# Mutating an antibody Fv against the RNA-binding protein KhpA

The most distinctive residue at this site on bacterial KhpA is an arginine set among glycines in a short loop, next to a helical surface. The binder is an antibody Fv. All structures and binding effects here come from computation, and nothing has been measured.

Target sequence: MKEFLKNIVSAITDNSDTVEIEEINENDFWVYIIKVPETEVGKIIGRGGKVINSIRCLARIKGARDGKKVIVKINDQIGNGFSLPTVTADSSEESSSK

Starting Fv: VH: QVQLQQSGAELVRPGTSVKVSCKASGYTKKDQITEWIKQRPGQGLEWIGVIIAVLDMVNYNEKFRVKATLTADKSSSTAYMQLSSLTSDDSAVYFCARDELEYWGQGTLVTVSA VL: DIVMTQAAPSVPVTPGESVSISCRSSKSVLPVEGYKELFWFLQRPGQSPQVLIYRVSNRASGVPDRFSGSGSGTAFTLRISRVEAEDVGVYYCMQSSEDPDTFGSGTRLEIK

The two are predicted to dock like this:
Amino acid sequence: MKEFLKNIVSAITDNSDTVEIEEINENDFWVYIIKVPETEVGKIIGRGGKVINSIRCLARIKGARDGKKVIVKINDQIGNGFSLPTVTADSSEESSSK
Amino acid sequence: QVQLQQSGAELVRPGTSVKVSCKASGYTKKDQITEWIKQRPGQGLEWIGVIIAVLDMVNYNEKFRVKATLTADKSSSTAYMQLSSLTSDDSAVYFCARDELEYWGQGTLVTVSA
Amino acid sequence: DIVMTQAAPSVPVTPGESVSISCRSSKSVLPVEGYKELFWFLQRPGQSPQVLIYRVSNRASGVPDRFSGSGSGTAFTLRISRVEAEDVGVYYCMQSSEDPDTFGSGTRLEIK
Repeated sequence: MKEFLKNIVSAITDNSDTVEIEEINENDFWVYIIKVPETEVGKIIGRGGKVINSIRCLARIKGARDGKKVIVKINDQIGNGFSLPTVTADSSEESSSK
Repeated sequence: QVQLQQSGAELVRPGTSVKVSCKASGYTKKDQITEWIKQRPGQGLEWIGVIIAVLDMVNYNEKFRVKATLTADKSSSTAYMQLSSLTSDDSAVYFCARDELEYWGQGTLVTVSA
Repeated sequence: DIVMTQAAPSVPVTPGESVSISCRSSKSVLPVEGYKELFWFLQRPGQSPQVLIYRVSNRASGVPDRFSGSGSGTAFTLRISRVEAEDVGVYYCMQSSEDPDTFGSGTRLEIK
């Protein structure tokens, strides 16, 4: 999954060296966080979410074949934060704040 | 620098098909996301759909799902749109565009005439 | 589909004056992935469309600062200060917040 997402995102971005995929496993869910510089975020999202929604669709199909529930996120979807959905870690619990 | 070169004008008969090409050059990006837009003479613009070649995925405007077929050749940086079962309503200029509509081809006039 | 309405099919203008072009949507243009996807395009005579404004108010590269966009909800405006002869053409709004992308009917800017 990580390599699959990294290959796709690297094909879309100008600077593939800055692409990182973080994987978090929580029981029934596998969360993949696409980490890119702010200047590349727009390319991964696409107009009206057309690109990111296509990526999410493929990831769900691939995950389902392995019996995994897959969630794909870009950094913090509201801001530039690299914080995880679980916000109870120290300062990272609010890193989606700015 | 970046250029999208479309195939030439087409004069075709009703009930036939036509295939329009869009070749990209001058790119430094790997992005192979091409969109297609229809403009009838003296009328507005209609979005046909987008092909995301790296994903092998197409998202169509439902109005054009049966009319248009979008494909791409990744190795030649060329996108294609085939229009089927042509009628006079399909007579229009067709544009390809890339990079979130920042770069546009010159347009391809398709004329459907009995 | 979201219908985009440009009530004025044509707007005459004297060079050096300012003009506003209106666009209304049949539904609120809501943020998608944090962005309100409302665009403005100019198609000059004999040319392909070119993007002027993306995401309501951001000017595309190379677009003079006399072009500005504003609006929210269902009502959007393109403002052109100190209109020049090269601004002649048809202006289209477009939304991309809900599939399919839809364009307004266009507003022709004419020098009187």

Numbering runs sequentially along each chain. H: and L: mark the binder's heavy and light chains, and residues without a prefix belong to the target. Each mutant is compared with the parent, meaning the best design so far.

At the start, that arginine, R47, forms salt bridges with H:E35, H:E100 and L:D101. Nearby K50 pairs with L:D99 and L:D101, while CDR-H2 lies against the helices.

## Mutant 1: H:101, L:32 and L:33

The mutations are L to V at position H:101, V to F at position L:32 and E to D at position L:33. Benchmarked against the parent, this mutant ranks lower for predicted binding.

In CDR-L1, L:F32 adds contacts with I45, G49 and I52, but the shorter L:D33 loses I52 and the salt bridge to R56. In CDR-H3, H:V101 only grazes R47, where leucine packed against it. Lost reach may outweigh the new packing, though the mutations are not tested separately.

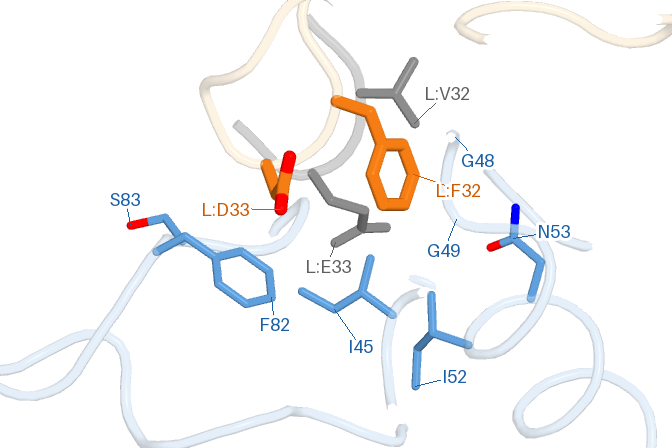
E to D at L:33 and V to F at L:32 near I45, G48, G49 and I52, with the old binder laid onto the new pose, old side chains gray, new ones orange and target residues blue. Each close-up shows one of several predicted models, with close polar atoms joined by dashes; the discussion ignores those that don't recur across predictions.

## Mutant 2: H:57, L:33 and L:37

With M to Y at position H:57 and E to N at both positions L:33 and L:37, the predicted complex is likely looser than the parent's.

H:Y57 keeps S54 but loses L58. L:N33 gives up I52 and the R56 salt bridge, while L:N37 loses the hydrogen bond to the G48 backbone. Both shorter replacements at L:33 miss R56, suggesting that this bridge needs glutamate's length as well as its charge.

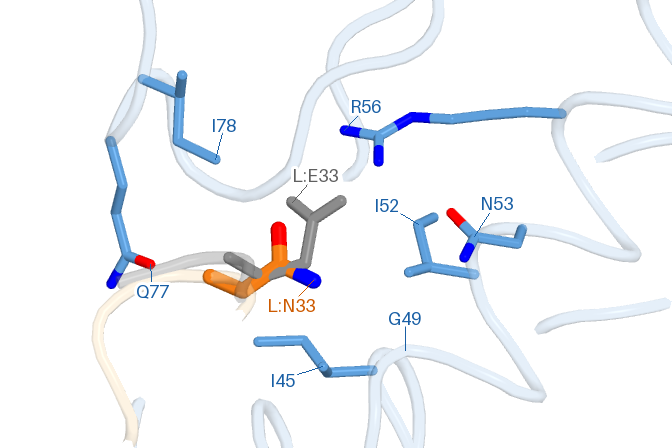
E to N at L:33, shown with I45, I52 and R56.

## Mutant 3: H:52, L:39 and L:96

With I to N at position H:52, F to D at position L:39 and S to F at position L:96, the modelled complex seems far more loosely bound.

No reliable pose emerges, so only the old contacts can guide us. H:I52 rests on V51, L:F39 packs against R47, and L:S96 hydrogen-bonds to R47. Removing a supporting ring and replacing a small hydroxyl side chain with a bulky one could disrupt the arginine's surroundings.

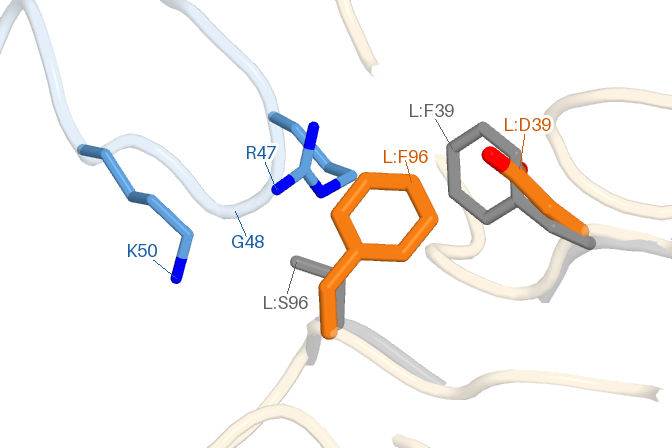
S to F at L:96 and F to D at L:39, laid onto the parent's pose near R47, G48 and K50.

## Mutant 4: H:55, H:57 and L:101

Here the binder carries L to F at position H:55, M to P at position H:57 and D to Y at position L:101, and is predicted to bind far worse than the parent.

Its placement is uncertain. In the parent, H:L55 covers I8, S54, I55 and L58, with H:M57 alongside. Proline may distort CDR-H2, and tyrosine cannot reproduce the salt bridges from L:D101 to R47 and K50. Phenylalanine cannot be judged in this company.

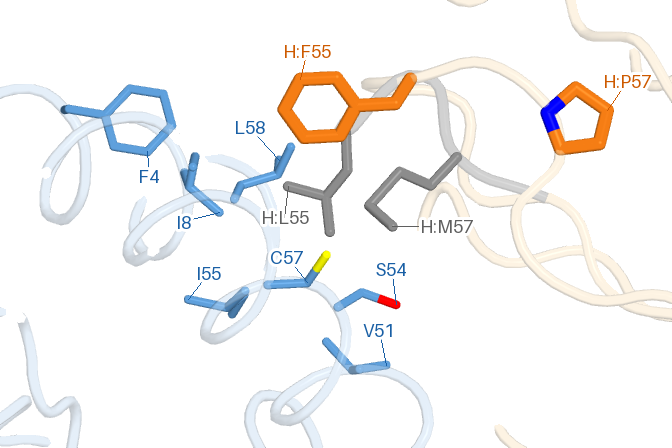
L to F at H:55 and M to P at H:57, laid onto the parent's pose near I8, S54, I55 and L58.

## Mutant 5: H:31, H:101 and L:32

For D to L at position H:31, L to F at position H:101 and V to H at position L:32, the model expects binding to fall sharply.

H:D31 only brushes A11 in the parent, whereas H:L101 and L:V32 sit against R47 and G48. Rings might fit that loop poorly, but without a trustworthy pose the cause stays open.

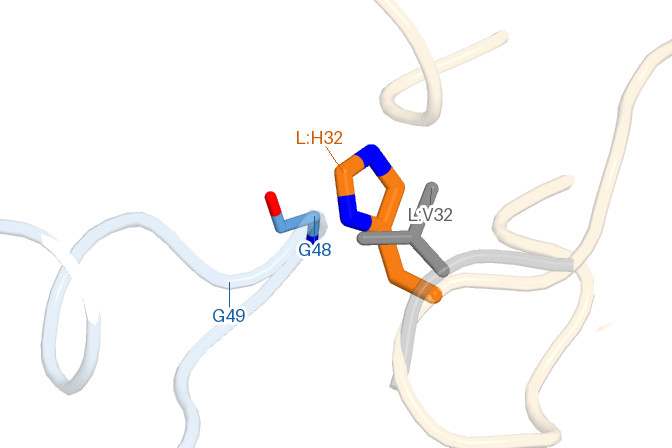
V to H at L:32, laid onto the parent's pose beside G48 and G49.

## Mutant 6: L:37

For E to Q at position L:37, the predicted strength of binding persists at about the same level, and the parent stays.

Glutamine keeps the hydrogen bond to the G48 backbone but loses the packing on R47 and G48. The pose shifts, L:Y35 meets I45, and H:E100 loses its salt bridge to R47. The charge at L:37 therefore looks dispensable. Since the shorter asparagine missed this hydrogen bond, reach may matter more.

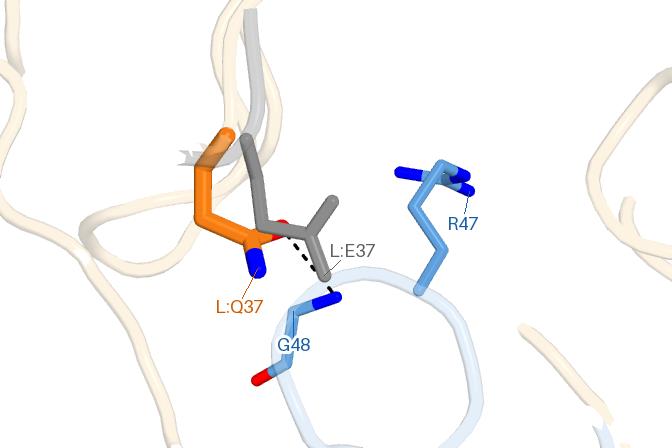
E to Q at L:37 beside R47 and G48, with the old binder laid onto the new pose.

## Mutant 7: H:29, H:31 and L:101

This mutant combines K to G at position H:29, D to L at position H:31 and D to E at position L:101. It ranks far below the parent for predicted binding.

The model cannot place it dependably. Glycine removes the side chain that rested on D14 and may loosen CDR-H1. L:E101 keeps its charge, but its extra length could misplace it between R47 and K50. The CDR-H1 changes could equally be responsible.

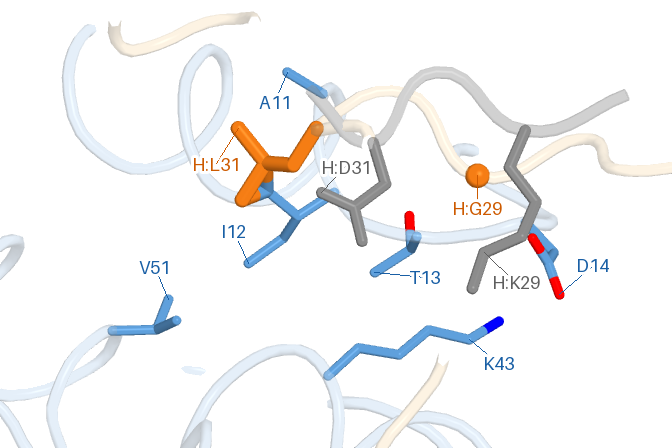
K to G at H:29 and D to L at H:31, shown with A11, I12, T13 and D14.

## Mutant 8: H:57

With M to K at position H:57, the predicted complex is likely no different in strength, so the parent is kept.

Lysine still packs on S54 but loses L58, while L:Y35 gains contact with I45. Methionine's contact with L58 appears expendable, perhaps because another long, flexible chain can lie here with its charged tip in solvent.

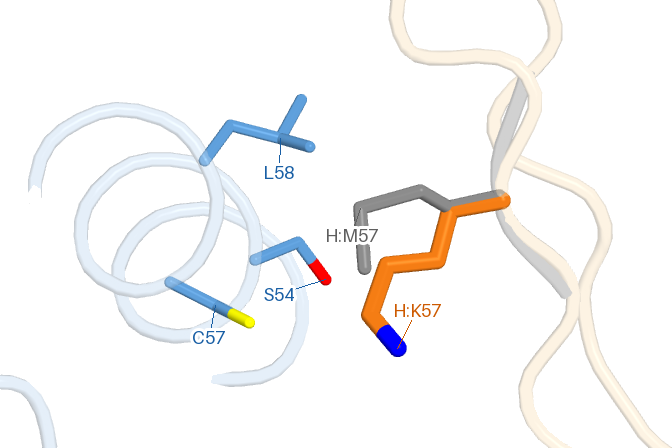
M to K at H:57, shown with S54, C57 and L58.

## Mutant 9: H:55, H:101 and L:96

With L to Q at position H:55, L to F at position H:101 and S to K at position L:96, the modelled complex seems much more loosely bound.

There is no credible pose to inspect. Glutamine would bring a polar group to the greasy patch of I8, I55 and L58. Lysine would put positive charge beside R47, where serine made a hydrogen bond, and H:F101 could crowd the same arginine.

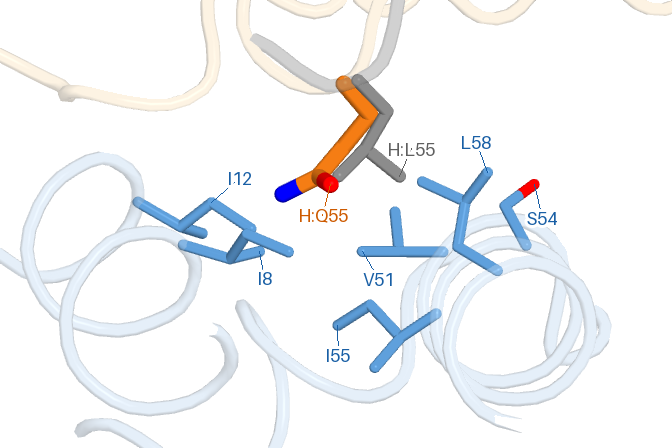
L to Q at H:55, laid onto the parent's pose near I8, I12, I55 and L58.

## Mutant 10: H:31, H:55 and L:96

This binder carries D to Y at position H:31, L to V at position H:55 and S to R at position L:96, and is expected to fall far short of the parent in binding.

The geometry is again unresolved. Valine may be too short to span leucine's patch, and L:R96 would probably repel R47. The effect of tyrosine near A11 cannot be separated from either.

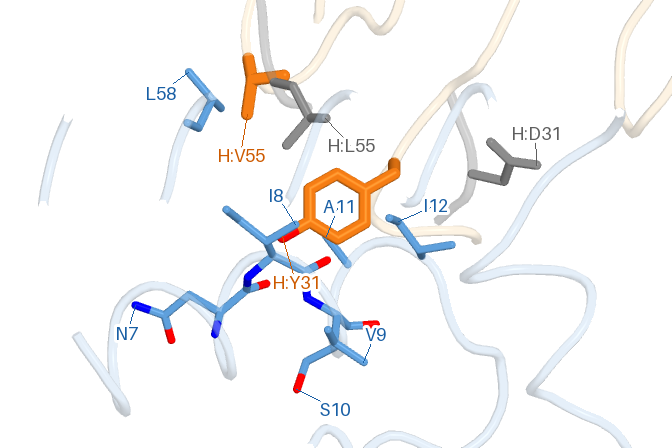
L to V at H:55 and D to Y at H:31, laid onto the parent's pose near I8, A11, I12 and L58.

## Mutant 11: L:101

For D to L at position L:101, the model expects binding to drop steeply.

This mutation alone is enough to leave no convincing pose. The CDR-L3 aspartate bridges both R47 and K50, and leucine offers similar branching without the charge. The likely cost is leaving those positive groups without their shared partner, which could also account for mutant 4.

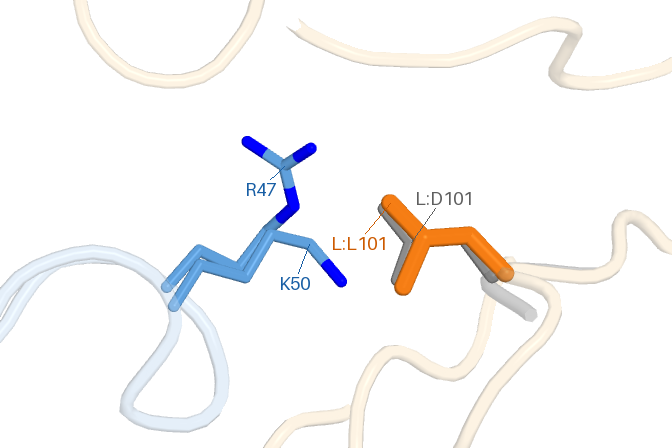
D to L at L:101, laid onto the parent's pose beside R47 and K50.

## Mutant 12: L:94, L:96 and L:101

For M to E at position L:94, S to E at position L:96 and D to W at position L:101, the predicted strength of binding shrinks.

In the parent, L:M94 grazes R47, L:S96 hydrogen-bonds to it and L:D101 pairs with it. The mutant's pose is too uncertain to interpret. Adding acids nearby does not make up for losing the aspartate here, suggesting that placement matters beyond net charge.

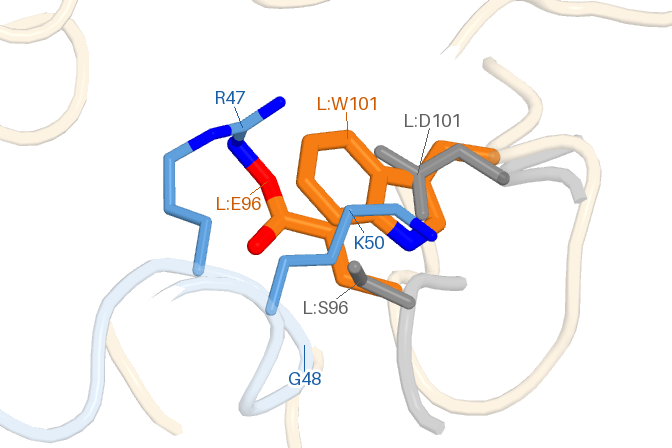
D to W at L:101 and S to E at L:96, shown with R47, G48 and K50.

## Mutant 13: H:52, H:101 and L:37

The mutations are I to W at position H:52, L to F at position H:101 and E to Y at position L:37. Against the parent, this mutant ranks lower for computed binding.

Rings replace side chains that contacted V51, R47 and G48, and no dependable pose results. Crowding is plausible, as is loss of the G48 hydrogen bond. H:F101 has appeared in several weaker mutants, but never alone.

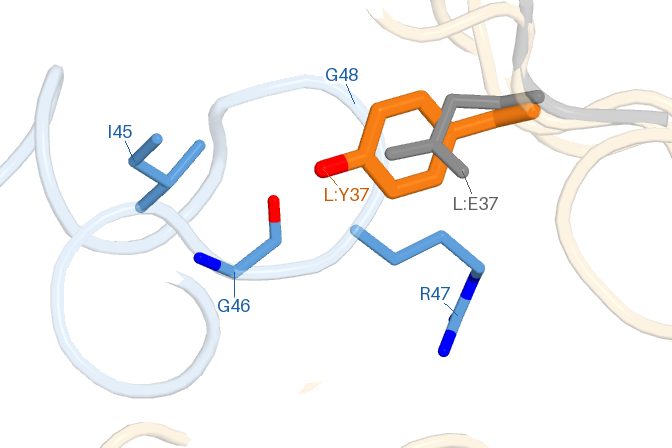
E to Y at L:37, laid onto the parent's pose near G46, R47 and G48.

## Mutant 14: H:55

With L to W at position H:55, the predicted complex is likely tighter, and this mutant becomes the parent.

Tryptophan keeps leucine's contacts with I8, S54, I55 and L58, extends to I12 and V51, and hydrogen-bonds to the I8 backbone. H:I52 loses its packing on V51. The indole probably suits this patch because it combines a broad hydrophobic face with an NH donor, which the phenylalanine tried earlier lacks.

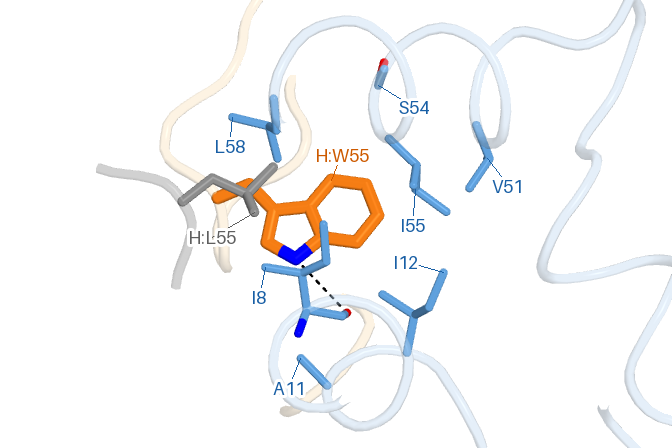
L to W at H:55, shown with I8, I12, V51, S54, I55 and L58.

## Mutant 15: H:30, H:33 and H:100

With K to D at position H:30, I to D at position H:33 and E to W at position H:100, the modelled complex seems far more loosely bound.

No pose can be trusted. H:K30 and H:I33 only skim A11 and V51 in this parent, but H:E100 packs on G46 and R47 and engages both the backbone and the charge of R47. Losing that glutamate is the obvious suspect, though an acid beside V51 could also hurt.

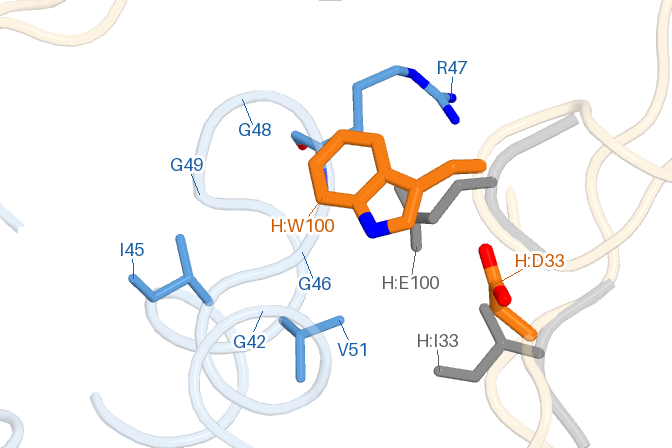
E to W at H:100 and I to D at H:33, laid onto the parent's pose near G46, R47 and V51.

## Mutant 16: H:33, H:35 and H:50

Here the binder carries I to L at position H:33, E to D at position H:35 and V to F at position H:50, and is predicted to outperform the parent in binding. All three mutations carry forward.

H:F50 packs on K50, whereas valine had no lasting target contact, and framework H:W47 loses its contact with that lysine. H:D35 preserves the R47 salt bridge, while H:L33 just brushes K50 and V51. The pose shifts, bringing H:K30 against I12 and T13. A ring along lysine's hydrocarbon stem is a plausible benefit, but the credit belongs to the set.

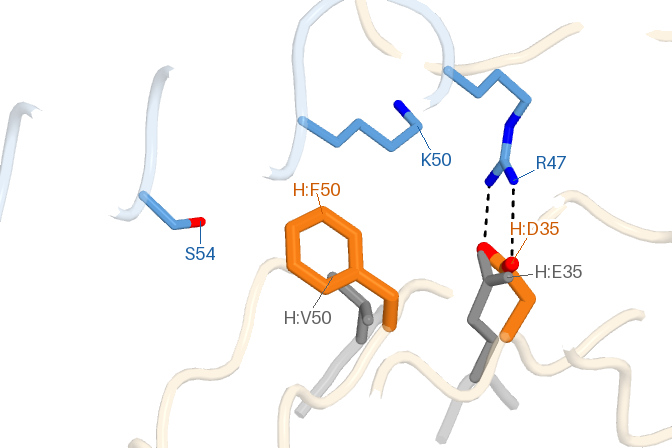
E to D at H:35 and V to F at H:50, shown with R47, K50 and S54.

## Mutant 17: H:29, H:33 and H:101

For K to R at position H:29, L to F at position H:33 and L to Q at position H:101, the model expects binding to fall sharply.

H:R29 trades a faint contact with D14 for one with K43, H:F33 makes no persistent contact, and H:Q101 only grazes R47. As the pose shifts, H:W55 loses I12 and its hydrogen bond to I8, and H:E100 stops packing on R47. The loss probably reflects disruption at both the helical patch and the loop.

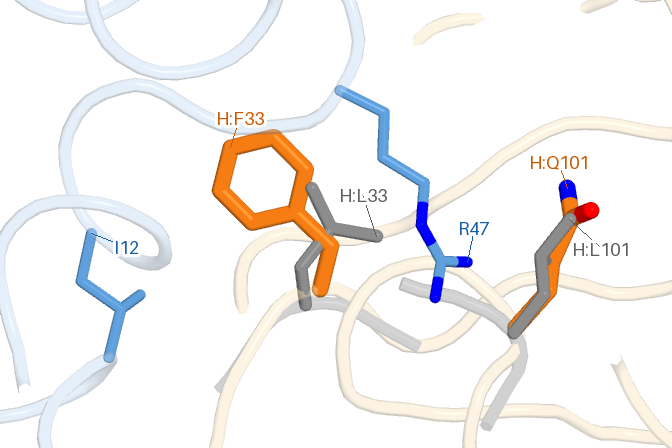
L to F at H:33 and L to Q at H:101 near I12 and R47, with the old binder laid onto the new pose.

## Mutant 18: L:30, L:35 and L:99

For L to P at position L:30, Y to N at position L:35 and D to E at position L:99, the predicted strength of binding grows, and all three are kept.

L:E99 retains the K50 salt bridge. Position L:30 has no stable target contact before or after, and L:N35 gives up tyrosine's faint contact with N80. The pose shifts, with H:E100 leaving G46 and L:E33 leaving I52. These contacts do not explain the gain; a changed CDR-L1 shape is only a guess.

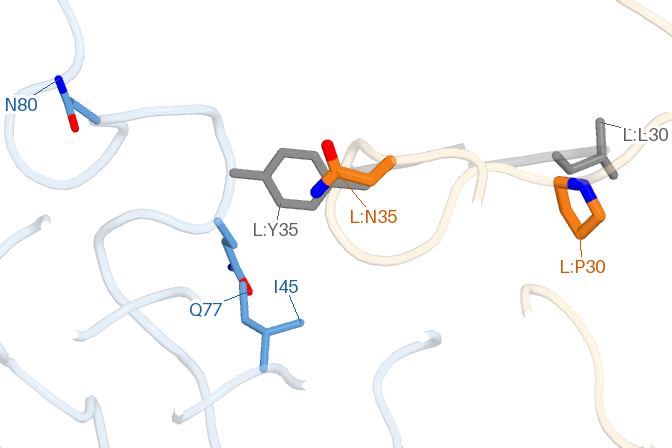
Y to N at L:35 and L to P at L:30, shown with I45, Q77 and N80.

## The resulting design and what KhpA wants

Mutant 18 is the best overall, carrying the mutations from mutants 14, 16 and 18. Its interface is confidently modelled, and its predicted binding is far better than the starting Fv's.

Final Fv: VH: QVQLQQSGAELVRPGTSVKVSCKASGYTKKDQLTDWIKQRPGQGLEWIGFIIAVWDMVNYNEKFRVKATLTADKSSSTAYMQLSSLTSDDSAVYFCARDELEYWGQGTLVTVSA VL: DIVMTQAAPSVPVTPGESVSISCRSSKSVPPVEGNKELFWFLQRPGQSPQVLIYRVSNRASGVPDRFSGSGSGTAFTLRISRVEAEDVGVYYCMQSSEEPDTFGSGTRLEIK

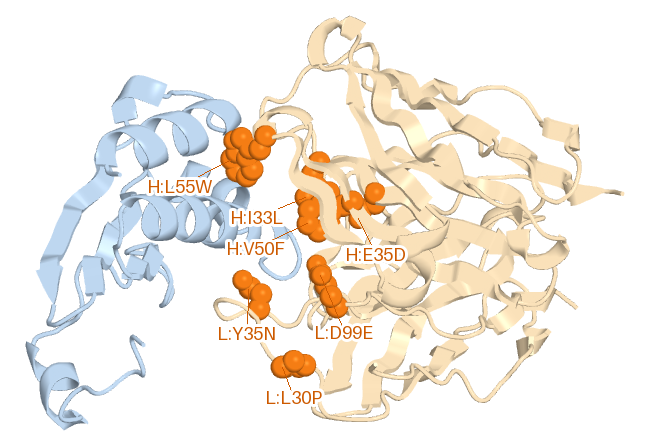
The whole final complex, with the target pale blue, the binder pale orange and side chains that differ from the start as orange spheres.

The predictions favor well-placed acids around R47 and K50. The clearest case is L:D101, which bridges both, supported by an acid at H:35 for R47 and one at L:99 for K50. The favored designs also keep H:E100 and L:S96 hydrogen-bonding to R47, with H:L101 and L:F39 packed against it, and the best adds H:F50 against K50.

On the helices, the predictions favor tryptophan at H:55, covering the hydrophobic patch and bonding to the I8 backbone. CDR-L1 appears to need reach, with glutamate at L:33 for R56 and glutamate or glutamine at L:37 for the G48 backbone. Position H:57 tolerates methionine or lysine.

Above all, the predictions argue against removing the charge at L:101. They also disfavor bulky or positive residues at L:96, replacing H:E100 or H:L101, and shortening L:33, although those warnings rest on mutations tested in combination.